# Substitutions in a helical minibinder against an archaeal ATP synthase subunit F

The target is ATP synthase subunit F from Thermoproteota, and the starting design is a helical minibinder of 92 residues. None of these binders has been made or assayed, and every structure and binding effect described is a computed prediction.

Target sequence: MAARRVVVVADTYTVYAFRLLGVEGYSVNSPREAARVVESLIPREDVGLVLLSAEYFDEAREAVDRFRRARSDAVIARLPTVREPGRPMDVQRELLRALGMG

Starting design: DRYLRNLGDTVSNLFSAAQEILRRISRSGPKNPIALTAVRTALSAALDQAPDGQRDIARRYVRLFEKYLRRAERGEPFDPEAFEREEEAIDS

The binder meets the target with helices 2, 3 and 4. On helix 2, Leu14, Ala17 and Ile21 cover the target's strand residues Val6, Leu49 and Val75, while Thr10, Asn13 and Arg24 form hydrogen bonds to the target's backbone. Helix 3 runs from the target's Thr14 and Phe18, past Leu51 and Pro80, to its C-terminal helix at Val91, Gln92 and Leu95. On helix 4, Arg59, Val62 and Arg63 gather around the target's Leu99.

Each trial is compared with the parent sequence, meaning the best design up to that point.

## Helix 4 and the middle of helix 3

Trial 1 makes the substitution I57K in helix 4, where the binder's Ile57 has no persistent contact with the target. The variant ranks about level with the parent sequence and is not retained. Lys57 also stays clear of the target, which probably explains why a charge can replace a hydrophobic side chain here with so little effect.

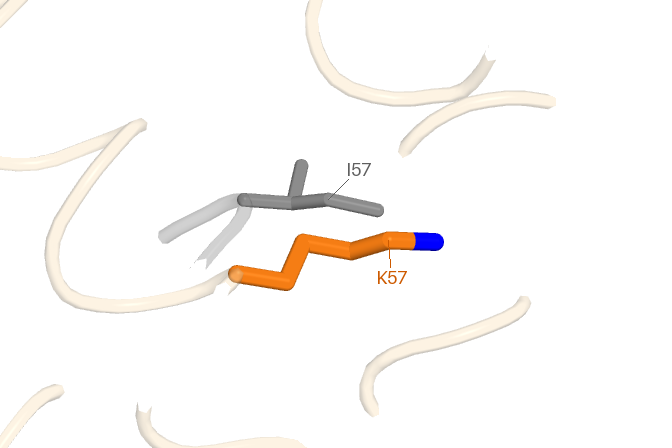
The I57K site, with no target residue near enough to draw; close-ups show the old side chain in gray, the new one in orange and target residues in blue. Here and below, any dashes link polar atoms that lie close in one sampled model; the text counts only contacts that most of the models share.

Trial 2 introduces R40Q in helix 3. The binder's Arg40 lies against Val91, Gln92 and Leu95 of the target's C-terminal helix. This substitution is predicted to impair binding. The variant cannot be placed reliably on the target, so its contacts are unknown. Glutamine is shorter and uncharged, and may be unable to span the same stretch of helix.

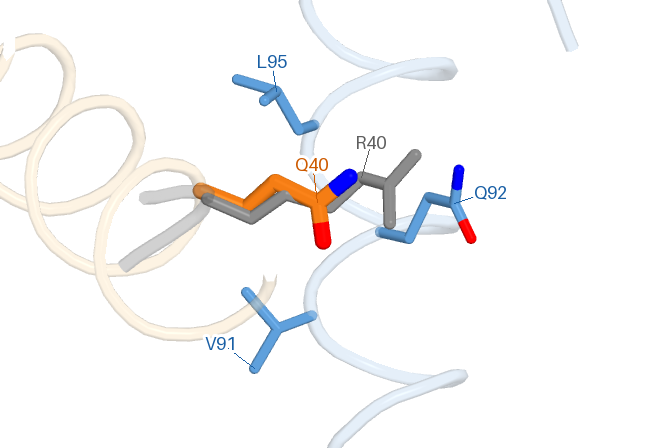
R40Q beside the target's Val91, Gln92 and Leu95.

Trial 3 tests R40M, replacing the same arginine and its contacts with the target's Val91, Gln92 and Leu95. The variant ranks worse, and the binder keeps Arg40. Again the position of the binder is uncertain. Since neither a polar nor a hydrophobic replacement matches arginine, the site may need its combination of a long aliphatic stem and a charged tip.

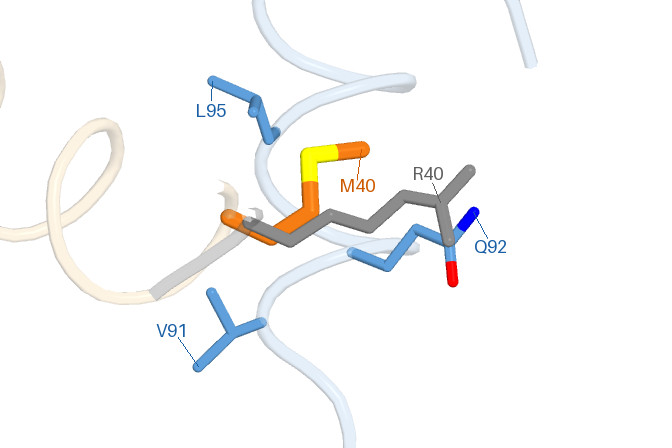
R40M with Val91, Gln92 and Leu95 of the target.

## The ends of helix 3 and their surroundings

Trial 4 combines N6R, P30K and I34L. The binder's Asn6, in helix 1, and Pro30, in the loop before helix 3, make no lasting target contact, while Ile34 rests on the target's Thr14 and Phe18. Predicted binding is much stronger, and the variant becomes the parent sequence with all three substitutions. Leu34 still meets Thr14 but exchanges Phe18 for the target's loop residues Thr81 and Val82. Arg6 and Lys30 remain away from the interface. The shift at position 34 is the visible change, but this trial cannot assign the gain to any one substitution.

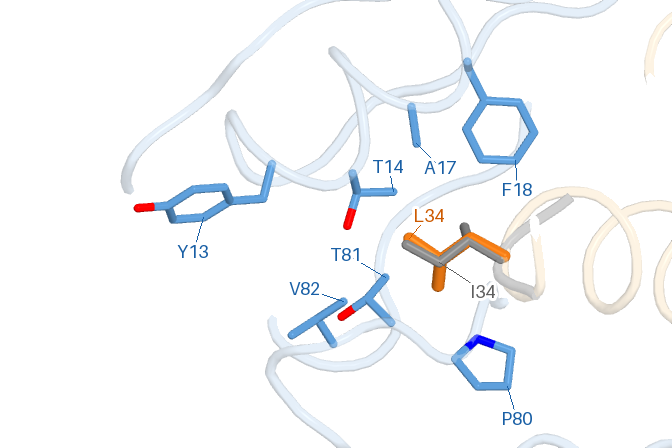
I34L among the target's Tyr13, Thr14, Ala17, Phe18, Pro80, Thr81 and Val82.

Trial 5 brings together L43P, L47R and R59Q. The binder's Leu43 contacts the target's Leu95, Leu47 grazes Leu95 and Ala98, and Arg59 lies against Leu99. The combination comes out far behind in the prediction and is dropped. No dependable model of the complex emerges. Proline lacks a backbone NH and could distort helix 3, while Arg47 would bring a charge to a hydrophobic patch and Gln59 would shorten the reach toward Leu99. Any of these could contribute.

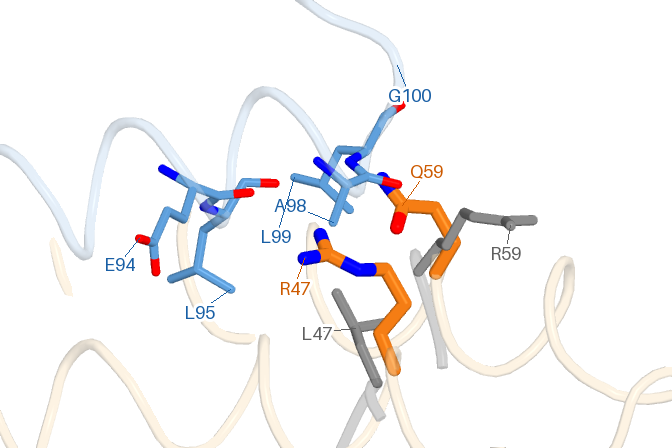
R59Q and L47R, with the variant superposed on the parent's pose, near the target's Glu94, Leu95, Ala98, Leu99 and Gly100.

Trial 6 makes R24L, A35M and A45L. The binder's Arg24 lies against the target's Leu21 and forms hydrogen bonds to the backbone of Leu21 and Gly22. The binder's Ala35 lightly contacts the target's Phe18 and Leu21, and Ala45 just reaches Val75. The calculation strongly disfavors this set, leaving the parent sequence unchanged. The binding orientation is unresolved. A leucine side chain cannot supply the arginine's hydrogen bonds, and larger residues may not fit where the alanines sit, but these effects are not separated.

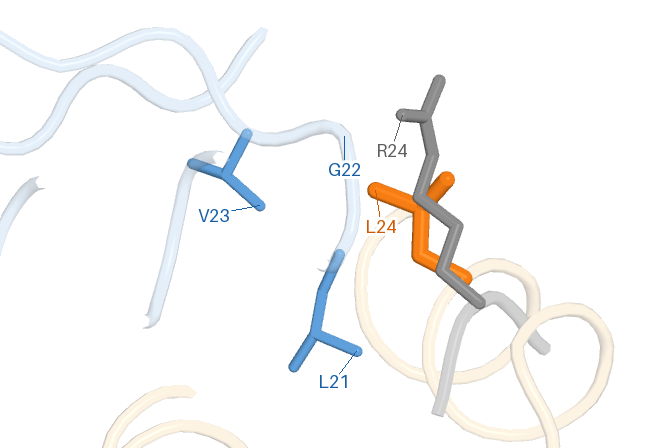
R24L next to the target's Leu21, Gly22 and Val23.

Trial 7 applies L34I, returning position 34 to its original residue. In the parent sequence, Leu34 touches the target's Thr14, Thr81 and Val82. Predicted binding is essentially unchanged, so leucine stays. Ile34 lies against the target's Tyr13, Thr14 and Phe18, and either isomer appears to find a suitable surface. The gain in trial 4 therefore probably owes more to N6R, P30K or both, in a way that direct contacts do not explain.

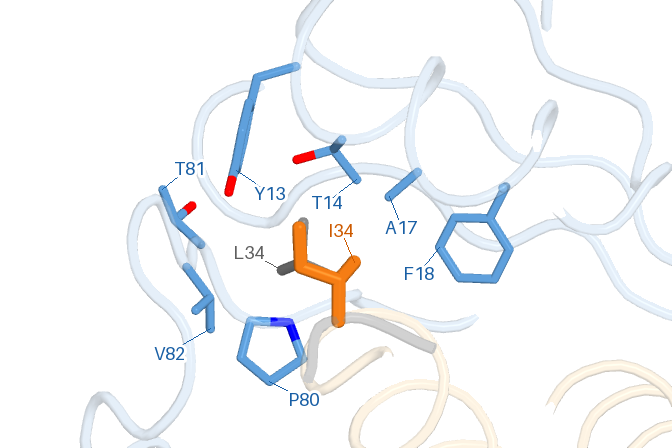
L34I with the target's Tyr13, Thr14, Ala17, Phe18 and Pro80 to Val82.

## The face over the target's strands

Trial 8 introduces A38G in helix 3, removing the methyl group with which the binder's Ala38 contacts the target's Phe18. The variant ranks far better and becomes the new parent sequence. Gly38 only brushes the target's Phe18, Leu51 and Leu79, while the binder's Leu34 gains a contact with the target's Ala17. Glycine usually costs a helix some stability, so the result suggests that space is tight here. Without the methyl group, helix 3 may settle more closely against the target.

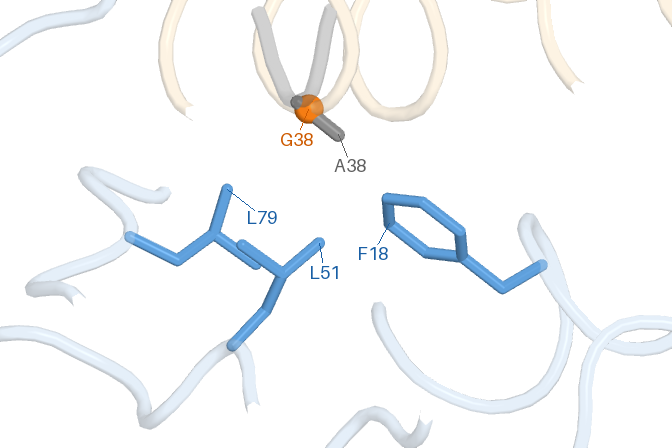
A38G facing the target's Phe18, Leu51 and Leu79.

Trial 9 tests Q49H in helix 3, where the binder's Gln49 rests on the target's Val75. The calculation shows no clear preference, and glutamine is kept. His49 makes the same contact, suggesting that either of these medium-sized polar side chains can cover this part of the valine.

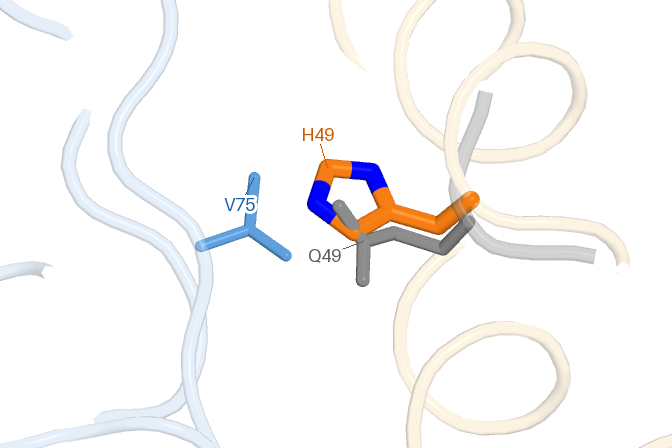
Q49H alongside the target's Val75.

In trial 10, I21L replaces the helix 2 isoleucine that contacts the target's Val6. The variant comes out roughly even with the parent sequence and is not carried forward. The binder's Leu21 meets the target's Phe18 instead, and its Thr37 loses contact with the target's Pro88. The hydrophobic surface here seems broad enough to accept either branching pattern.

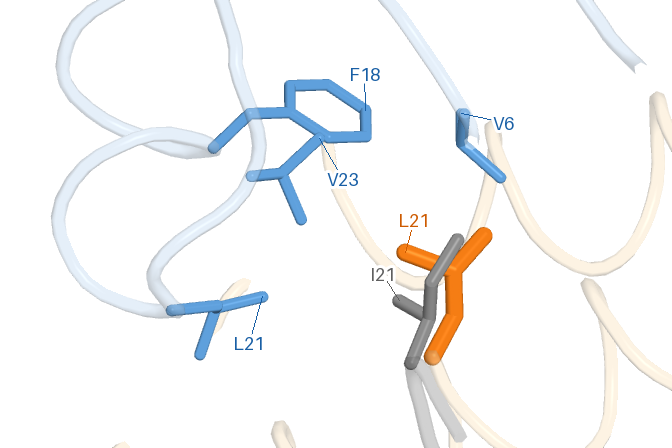
I21L near the target's Val6, Phe18, Leu21 and Val23.

## The edges of the interface

Trial 11 combines A42S, L47M and R59L. The binder's Ala42 makes slight contact with the target's Leu49, Leu47 skims Leu95 and Ala98, and Arg59 lies against Leu99. Predicted binding is weaker, and none of the three is kept. Ser42 remains near the target's Leu49, Met47 just reaches Met89, and Leu59 contacts Ala98 in place of Leu99. Elsewhere, the binder's Asn13 loses its hydrogen bond to the target's Ala3 backbone, Leu34 leaves Thr14, and Thr37 leaves Pro88. Such scattered losses suggest a small shift of the whole binder, which cannot be traced to one substitution.

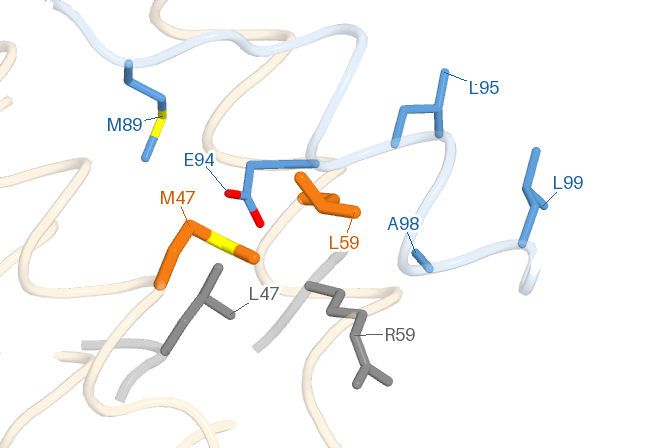
R59L and L47M with the target's Met89, Glu94, Leu95, Ala98 and Leu99.

Trial 12 makes T10P, I21L and N32S. The binder's Thr10 lightly touches the target's Ser72, Asp73 and Val75, and Ile21 contacts Val6. The binder's loop residue Asn32 forms a hydrogen bond to the backbone of the target's Ala17. Together, these substitutions are predicted to impair binding severely, and the parent sequence stands.

Pro10 sits against the target's Asp73, Ala74 and Val75, and Leu21 keeps the Val6 contact. The binder's Asp9 and Asn13 also engage the target's Asp73, and its Ala17 meets Leu49. However, Ser32 no longer holds the target, and the binder's Leu34 and Thr37 lose the target's Ala17 and Pro88, respectively. Because I21L alone is neutral, the likelier causes are a proline in helix 2, the missing loop hydrogen bond, or both.

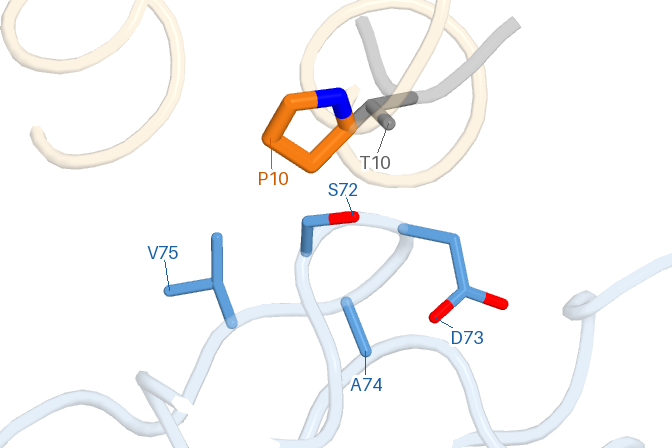
T10P beside the target's Ser72, Asp73, Ala74 and Val75.

## Helices 3 and 4 and the loop before helix 3

Trial 13 introduces G38M, A45V and R70F. All three original residues make only light contacts: the binder's Gly38 with the target's Phe18, Leu51 and Leu79, Ala45 with Val75, and Arg70 with Gln92 and Leu96. The variant ranks far worse and is set aside. It has no well-defined placement on the target. Crowding at position 38 would fit the preference for glycine over alanine, although the other two substitutions could also be responsible.

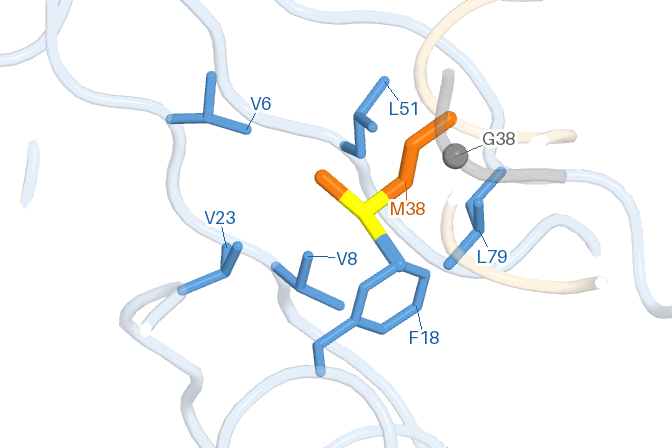
G38M among the target's Val6, Val8, Phe18, Val23, Leu51 and Leu79.

Trial 14 tests E66I in helix 4, where the binder's Glu66 grazes the target's Gln92 and Leu95. The substitution is neither favored nor disfavored, so glutamate remains. Ile66 approaches the target's Leu95, Leu96 and Leu99 but touches them only lightly. It probably buries too little of this leucine patch to make a difference.

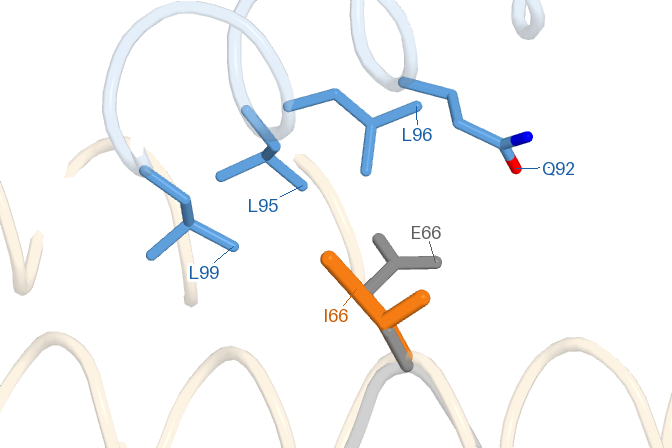
E66I with the target's Gln92, Leu95, Leu96 and Leu99.

Trial 15 makes G38M alone, at the glycine that lies close to the target's Phe18, Leu51 and Leu79. Predicted binding is much weaker, and Gly38 is retained. The complex again cannot be modelled with confidence. This substitution is enough to produce a loss like that in trial 13, leaving the effects of A45V and R70F unknown. Glycine ranks above both alanine and methionine, which suggests that the site has little room for a side chain despite its hydrophobic lining.

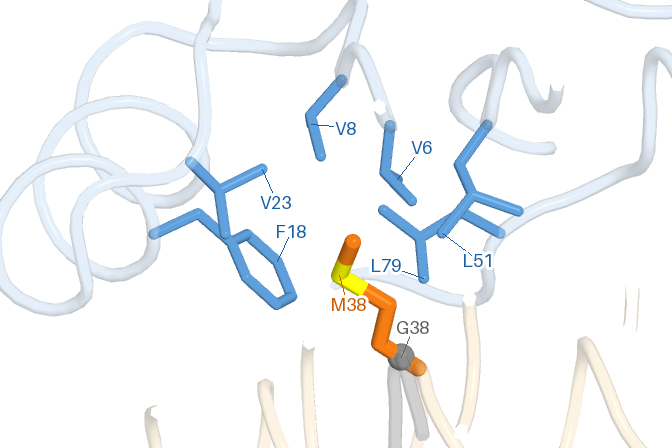
G38M facing the target's Val6, Val8, Phe18, Val23, Leu51 and Leu79.

Trial 16 introduces N32I, replacing the binder asparagine that forms a hydrogen bond to the target's Ala17 backbone. The variant falls far behind in the prediction and is not adopted. Ile32 contacts the target's Leu21, but the hydrogen bond disappears, as does the contact between the binder's Leu34 and the target's Ala17. New hydrogen bonds from the binder's Thr10 to the target's Ser72 backbone, and from Glu66 to Gln92, do not compensate. Asn32 probably anchors the start of helix 3, a role consistent with the result for the N32S-containing variant in trial 12.

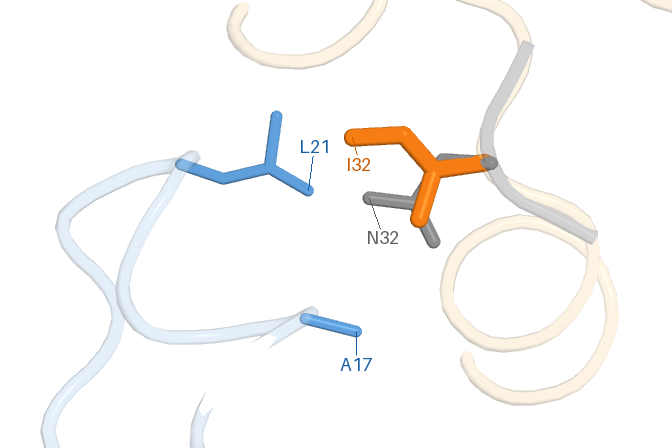
N32I next to the target's Ala17 and Leu21.

## The resulting design and the target's preferences

The best design overall is the variant from trial 8, which carries N6R, P30K, I34L and A38G. It ranks far better than the starting design, and its interface is predicted with confidence.

Final design: DRYLRRLGDTVSNLFSAAQEILRRISRSGKKNPLALTGVRTALSAALDQAPDGQRDIARRYVRLFEKYLRRAERGEPFDPEAFEREEEAIDS

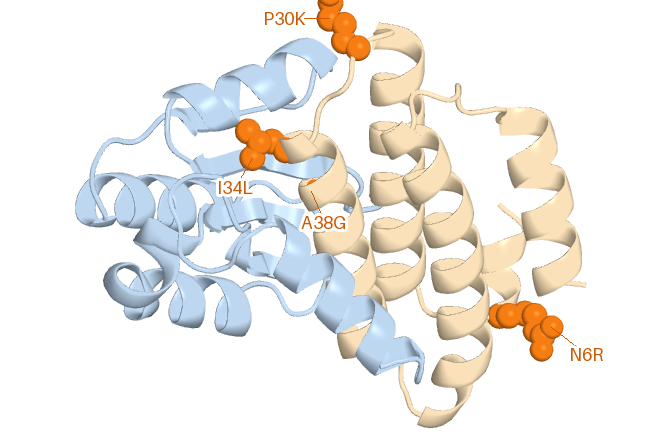
The final complex, with the target in pale blue, the binder in pale orange and the side chains that differ from the start as orange spheres.

The predictions favor a binder whose helix 3 lies close to the target. The clearest preferences are for glycine at binder position 38, opposite the target's Phe18, Leu51 and Leu79; asparagine at 32, bonded to the target's Ala17 backbone; and arginine at 40, along the target's Val91, Gln92 and Leu95. Binder positions 21 and 34 accept either leucine or isoleucine, and positions 49, 57 and 66 tolerate the replacements tried. Arg6 and Lys30 belong to a favored combination, though their role is unexplained.

The modelled interface also relies on the binder's Leu14 and Thr41 covering the target's strands, Asn13 and Arg24 bonding to its backbone, and Leu43, Ser44, Arg59, Val62 and Arg63 surrounding its Leu95 and Leu99. None of these is tested singly, so the case for keeping them is less direct.

The calculations argue against adding bulk at binder position 38, replacing Arg40 with a shorter neutral residue, or exchanging the Asn32 hydrogen bond for a hydrophobic contact. Prolines in the contacting helices and larger residues at positions 35 and 45 also warrant caution, although they appear only within disfavored combinations.